# Tuning a nanobody against ribosome-binding factor A

The target is ribosome-binding factor A from a Nitrospinota bacterium.

Target sequence: MLSFKRSERVREMMIEEISDIIRNELKDPRIGFVTVMDADVAHNLRHADIYVSPMGTEEQKKNTIKGITSAAPFIRRLLGQRMKIKFVPEIAFKWDHTAEYSDRINRLLHSIKDKKGPTDDPAGR

Starting nanobody, numbered sequentially along the chain: QVQLVESGGGSVQAGGSLRLSCAASGYTLTNRVMGWFRQAPGKEREGVAALLVAFGTPYYADSVKGRFTVSLDNAKNTVYLQMNSLKPEDTALYYCAAIRGFYRGGDVEKAIAYWGQGTQVTVSA

A model of the two together, with the target as the first chain:
Amino acid sequence: MLSFKRSERVREMMIEEISDIIRNELKDPRIGFVTVMDADVAHNLRHADIYVSPMGTEEQKKNTIKGITSAAPFIRRLLGQRMKIKFVPEIAFKWDHTAEYSDRINRLLHSIKDKKGPTDDPAGR
Amino acid sequence: QVQLVESGGGSVQAGGSLRLSCAASGYTLTNRVMGWFRQAPGKEREGVAALLVAFGTPYYADSVKGRFTVSLDNAKNTVYLQMNSLKPEDTALYYCAAIRGFYRGGDVEKAIAYWGQGTQVTVSA
Repeated sequence: MLSFKRSERVREMMIEEISDIIRNELKDPRIGFVTVMDADVAHNLRHADIYVSPMGTEEQKKNTIKGITSAAPFIRRLLGQRMKIKFVPEIAFKWDHTAEYSDRINRLLHSIKDKKGPTDDPAGR
Repeated sequence: QVQLVESGGGSVQAGGSLRLSCAASGYTLTNRVMGWFRQAPGKEREGVAALLVAFGTPYYADSVKGRFTVSLDNAKNTVYLQMNSLKPEDTALYYCAAIRGFYRGGDVEKAIAYWGQGTQVTVSA
């Protein structure tokens, strides 16, 4: 069993609950098919970036982004009810387009560890 | 508690087939990326295949394309790796892994949320 920091436990809960809220609780017709890929929860638990990947045409993706972004306060309120924690992190949705996400998966599969350290610096993203 | 349990490994002659299974408990696959990794003796662990479960999108390392197929059984919460046309070079300990949806140029170990314990595949000439 892997040991998790408190922020990692909250991360897993947020992924599960936000995924369910998006699937089952949102009525906005702009929202098409979208997947919560990951959450990056600050160690102080005050903020979380929620990485989501929309699917469809570019217009469908844009509409999904608008719908999810406008629903963020509602999603956060439902999340608080479901998770039963003292406070719920403020959430921001970060959009991980299918091509960029595919590239990251492919890089993971093709990584060769000949050198120590990361091959890319995230500071330029 | 999350557990990933691999099965289906064994010994086979070159040209043969095996199907590996990865049963997940305590972890809902529907919004995740599930991967297969392998480690041969004296080598670093490398990626074999991944499945973006929500979209059904498979990814393969170049060395296994056309020979291996990754798939999902939602009812059993299980991911499969069908391995055909096996070669001695495919001999390794095979691991199932739950892949984080996001990482930035980081270590492969940071990209993986959970590892299975592995199942041995041995391909004799």

Every structure and binding outcome here is a computed prediction, with no measurement behind it.

## Candidate 1

Is L52I worth making in the binder?

Prediction: Not for binding; little change is expected. In CDR2, leucine lies against target M37 and Y101. Isoleucine, equally hydrophobic but branched nearer the backbone, keeps only Y101. The starting design remains the best design so far.

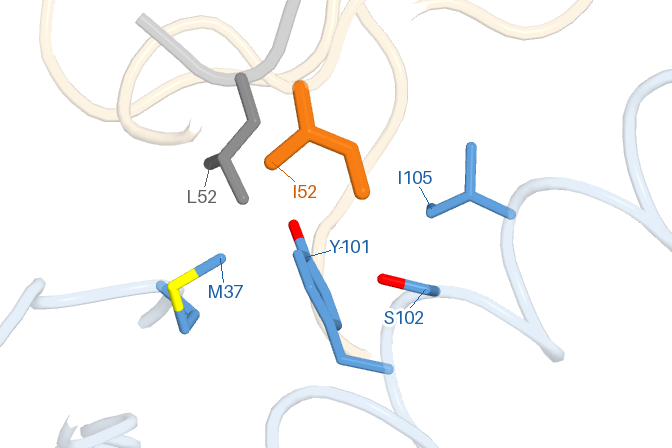
Binder L52I near target M37 and Y101, with the old side chain gray, the new one orange and target residues blue. Throughout, dashed lines are the polar contacts of just the one model drawn; a bond that most other predictions lack is treated as absent in the text.

## Candidate 2

Would T28K, A50W and R104M together be a step backward?

Prediction: Yes, binding worsens. The candidate cannot be placed reliably. Binder T28 and R104 have little contact to lose, whereas A50 sits against target L109. Tryptophan may be too large there, though no substitution is tested alone.

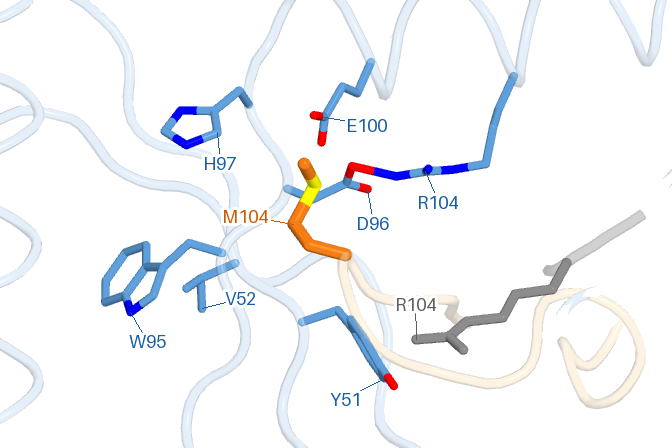
Binder R104M, overlaid on the earlier pose, near target Y51, H97 and E100.

## Candidate 3

Might N31L with R32Y bind the target more poorly?

Prediction: Yes, poorer binding is expected, with no dependable pose. In CDR1, N31 hydrogen-bonds to target S19, and R32 forms salt bridges with target E12 and E16. Leucine and tyrosine remove the amide and positive charge that plausibly suit this polar patch.

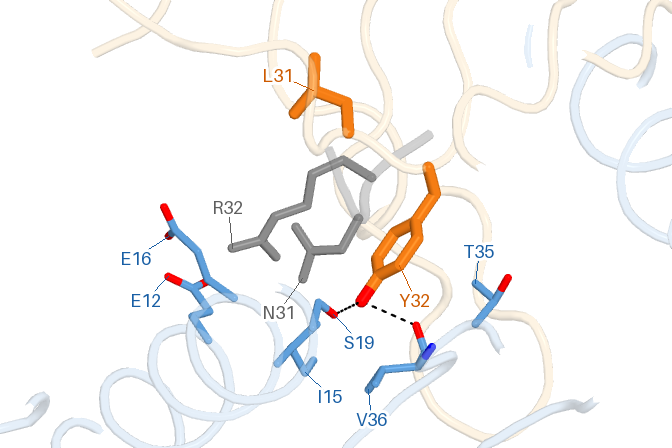
Binder N31L and R32Y near target E12, E16 and S19.

## Candidate 4

Weaker or stronger: the binder with A54V and Y114R?

Prediction: Neither. In CDR2, valine keeps alanine's contact with target T35 and reaches M37. In CDR3, arginine loses tyrosine's faint touch on target E12. The pose shifts, trading contacts without clear benefit, and neither substitution is kept.

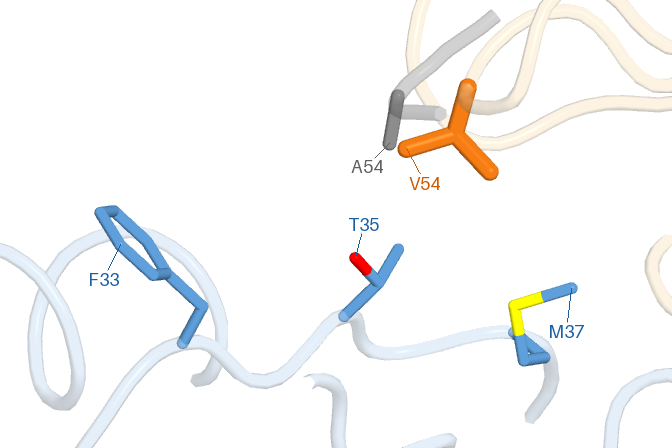
Binder A54V near target T35 and M37.

## Candidate 5

Do F102Y, Y103F and K110R make this a better binder?

Prediction: Yes, they do. In CDR3, F103 retains tyrosine's contact with target L108 and a hydrogen bond to R104, and now nestles against Y101, R104 and I105 too. A ring without a hydroxyl may suit this largely hydrophobic helix face. Binder Y102 preserves the contacts with target D38 and Y51, while R110 makes no lasting contact. Binder G101 also gains a backbone hydrogen bond to target D38. The credit cannot be divided, and all three substitutions enter the best design so far.

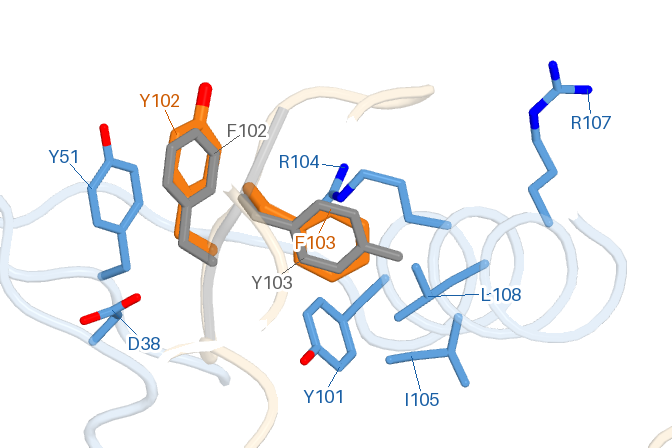
Binder F102Y and Y103F near target D38, Y51, Y101 and L108.

## Candidate 6

Are G101K, V108W and A111W worth trying?

Prediction: Probably not; binding is predicted to fall sharply, and no credible pose emerges. Binder G101, V108 and A111 meet target D38, D114 and L108, respectively. Enlarging all these small CDR3 residues probably crowds the interface.

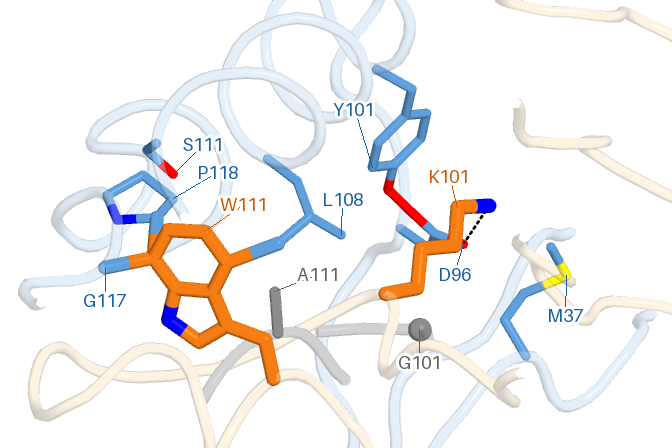
Binder G101K and A111W near target M37, Y101 and L108.

## Candidate 7

Would Y27L, T28V and R100K set the binder back?

Prediction: Yes, binding weakens. Binder positions 27 and 28 lose touch with target E12 and E16. Lysine at 100 stays positive but drops arginine's salt bridge to target E8. The pose shifts and binder R32 loses its salt bridges too, so the cost may lie in disengaging from this acidic helix.

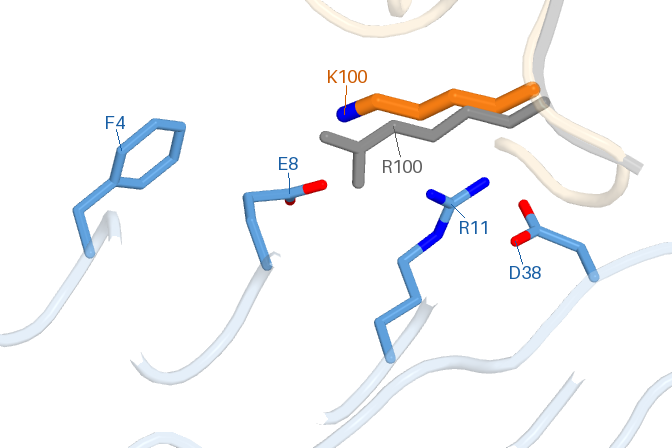
Binder R100K near target E8, R11 and D38.

## Candidate 8

Should V33M with F55L be expected to bind less well?

Prediction: Yes, far less well, with no trustworthy placement. Binder V33 rests on target Y101, and F55 on target S53 and M55. The replacements remain hydrophobic, so shape may matter: methionine is longer, and leucine lacks the flat ring.

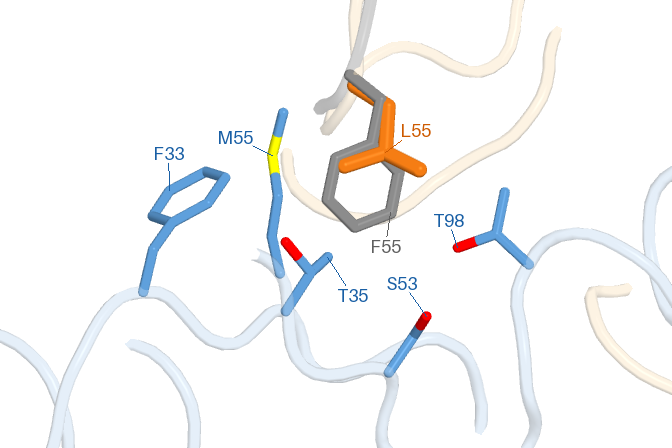
Binder F55L, overlaid on the earlier pose, near target S53, M55 and T98.

## Candidate 9

Weaker or stronger with N31G, F55G and V108D?

Prediction: Much weaker, and the pose is unresolved. The glycines remove side chains that meet target S19, S53 and M55. Aspartate puts a negative charge where valine touches target D114, near hydrophobic L108. Any of these could contribute.

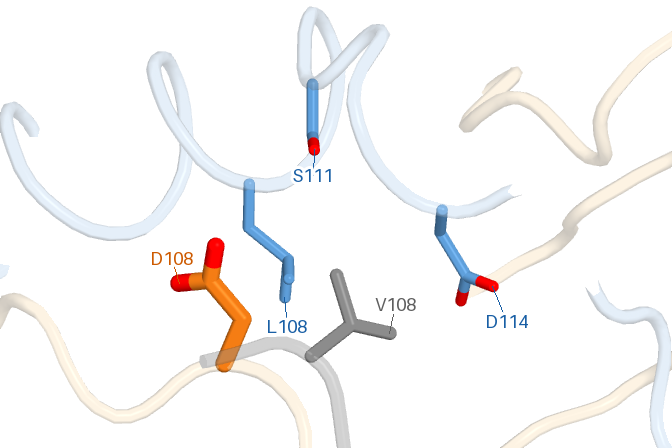
Binder V108D, overlaid on the earlier pose, near target L108 and D114.

## Candidate 10

Do V33Y and Y59H improve the binder?

Prediction: No, they make it far worse, leaving no reliable pose. Tyrosine may overfill the space between binder position 33 and target Y101. Histidine may also fail to reproduce binder Y59's hydrogen bond to target S102 and contact with I105.

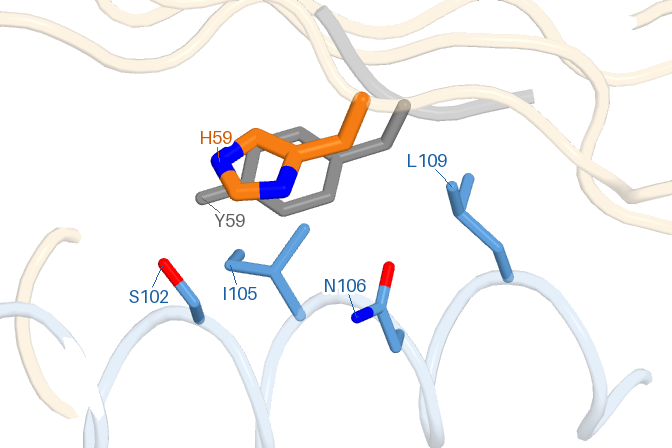
Binder Y59H near target S102 and I105.

## Candidate 11

Is Y59K with G105S worth it?

Prediction: Probably, yes. A gain in binding is predicted. In CDR2, lysine gives up the hydrogen bond to target S102 but still lies against I105, presumably through its hydrocarbon stem. In CDR3, serine touches target R104 and hydrogen-bonds to R107, where glycine had no stable contact. Binder F55 also reaches target M37 and T98. Either substitution could be responsible, and both join the best design so far.

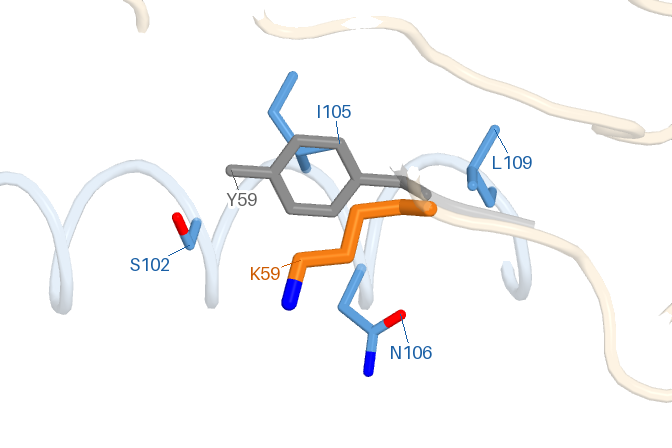
Binder Y59K near target S102, I105 and L109.

## Candidate 12

Would R104T in the binder be a step backward?

Prediction: No, more like standing still. Both side chains merely graze the target's own R104. Binder S105 loses its hydrogen bond to target R107, suggesting that this bond contributes little. The substitution is not kept.

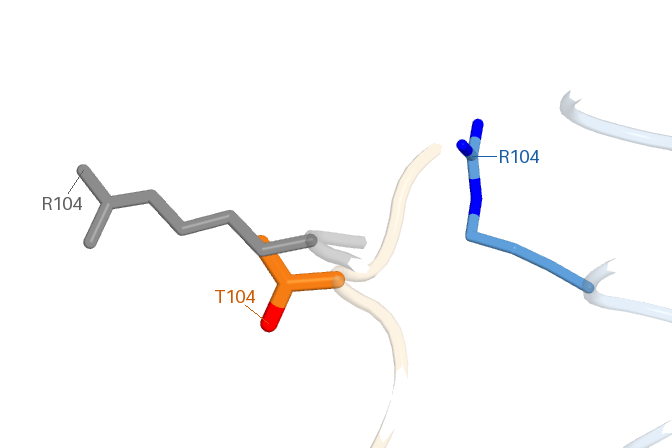
Binder R104T near target R104.

## Candidate 13

Might L52I, made on the best design so far, bind more poorly?

Prediction: No; it should bind better. Leucine now contacts target Y101 and I105. Isoleucine keeps both and adds S102, while binder V33 regains target I105. This substitution was neutral in the starting design, so its shape apparently pays off only in the altered surroundings. It is carried forward.

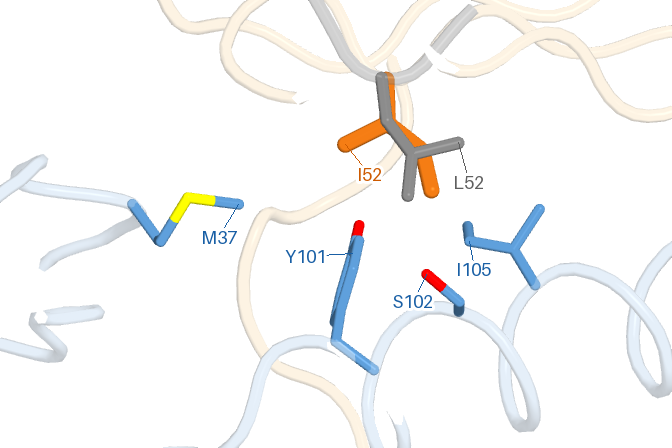
Binder L52I near target Y101, S102 and I105.

## Candidate 14

Weaker or stronger: the binder with Y27M and G101P?

Prediction: Far weaker, with no convincing pose. Methionine replaces the ring lying against target E12. Proline restricts the backbone and has no amide hydrogen, which could disrupt CDR3 where G101 bonds to target D38. Both candidates that replace this glycine fare badly, though each changes other residues too.

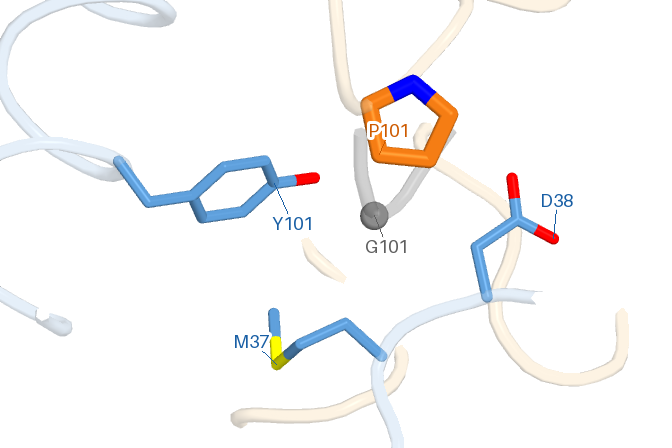
Binder G101P near target M37, D38 and Y101.

## Candidate 15

Do I99L and V108T make a better binder?

Prediction: No, a worse one. Both CDR3 positions keep target L108, but leucine loses I105 and the more polar threonine loses I112. Binder V33 also leaves target I105. Thinner hydrophobic coverage of the helix is the likely cost.

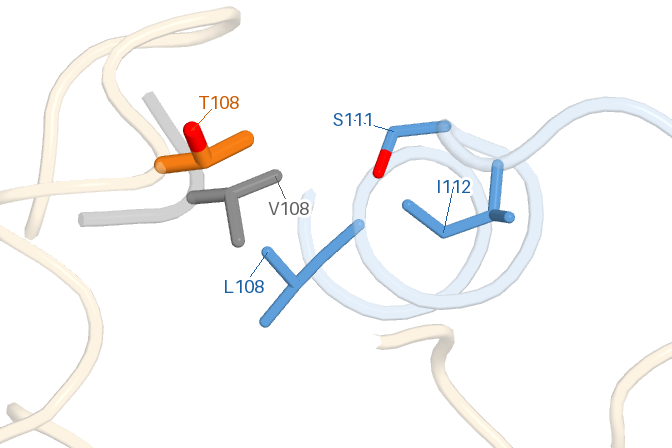
Binder V108T near target L108 and I112.

## Candidate 16

Is it worth combining F55Y, F103I and S105G?

Prediction: Probably not; a steep fall in binding is expected. Binder Y55 keeps phenylalanine's contacts and adds hydrogen bonds to target S53 and D96. However, binder I103 loses the ring's hold on target Y101, R104, I105 and L108, and G105 loses target R104. Binder K59 and I99 also lose their helix contacts. These losses seem to outweigh the new bonds.

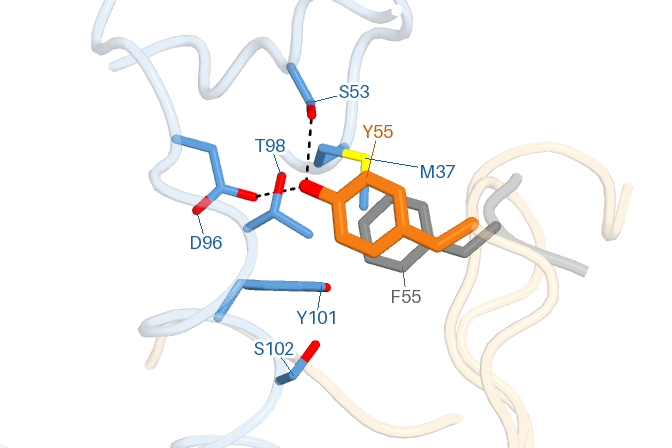
Binder F55Y near target S53, D96 and T98.

## Candidate 17

Would F55L with I99D be a step backward?

Prediction: Yes, a long one, and the binder cannot be placed with confidence. Leucine replaces a ring spanning target M37, S53, T98 and Y101. Aspartate brings charge to where isoleucine meets target I105 and L108, probably a poor match for those nonpolar side chains.

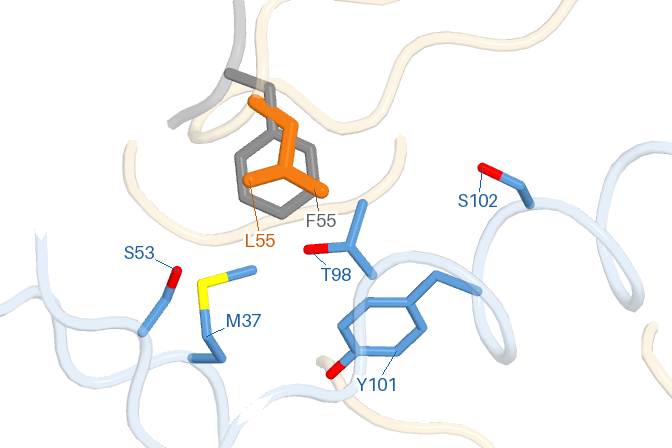
Binder F55L near target M37, S53, T98 and Y101.

## Candidate 18

Might I52V with Y114L bind more poorly?

Prediction: Yes, weaker binding is expected. The shorter valine keeps target Y101 but loses S102 and I105. Binder Y114 by now hydrogen-bonds to target E8, R11 and E12; leucine has no hydroxyl and loses these contacts. Both losses may matter.

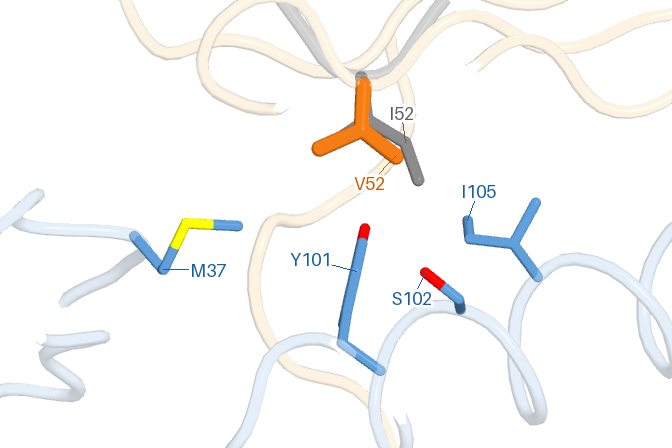
Binder I52V near target Y101, S102 and I105.

## What the predictions favor

Candidate 13 is the best overall, carrying L52I, Y59K, F102Y, Y103F, G105S and K110R. It is predicted to bind far better than the starting design, with moderate confidence in the modelled interface.

Final sequence: QVQLVESGGGSVQAGGSLRLSCAASGYTLTNRVMGWFRQAPGKEREGVAALIVAFGTPKYADSVKGRFTVSLDNAKNTVYLQMNSLKPEDTALYYCAAIRGYFRSGDVERAIAYWGQGTQVTVSA

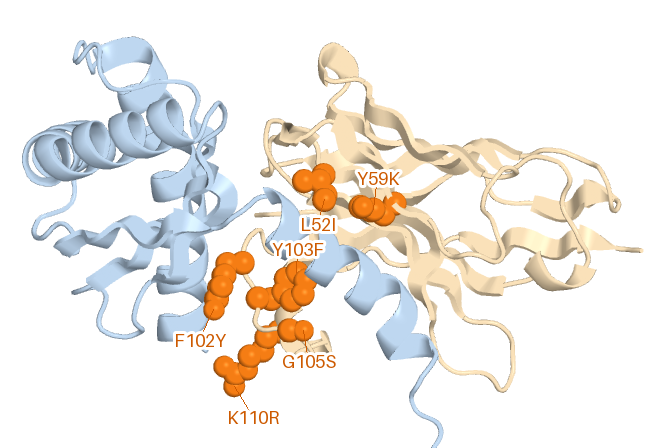
The final complex, with the target pale blue, the binder pale orange and the changed side chains as orange spheres.

The predictions favor close hydrophobic coverage of the target helix bearing Y101, I105, L108, L109 and I112. The binder supplies it with branched V33, I52, I99 and V108, aromatic F103, small A50 and A111, and the stem of K59.

Against the target's strands, they favor a ring at binder position 55 beside M37 and S53, another at 102 beside Y51, and glycine at 101 with its backbone bonded to D38. The acidic patch of target E8, E12 and E16 appears to suit binder R32 and the rings of Y27 and Y114. Binder R100 ends up paired with target D38.

Most substitutions come in groups, so individual preferences remain inferences. The predictions argue against adding bulk at binder positions 33, 50, 101, 108 and 111, placing polar or acidic residues at 99 and 108, and giving up the rings at 55 and 103 or the charge at 32.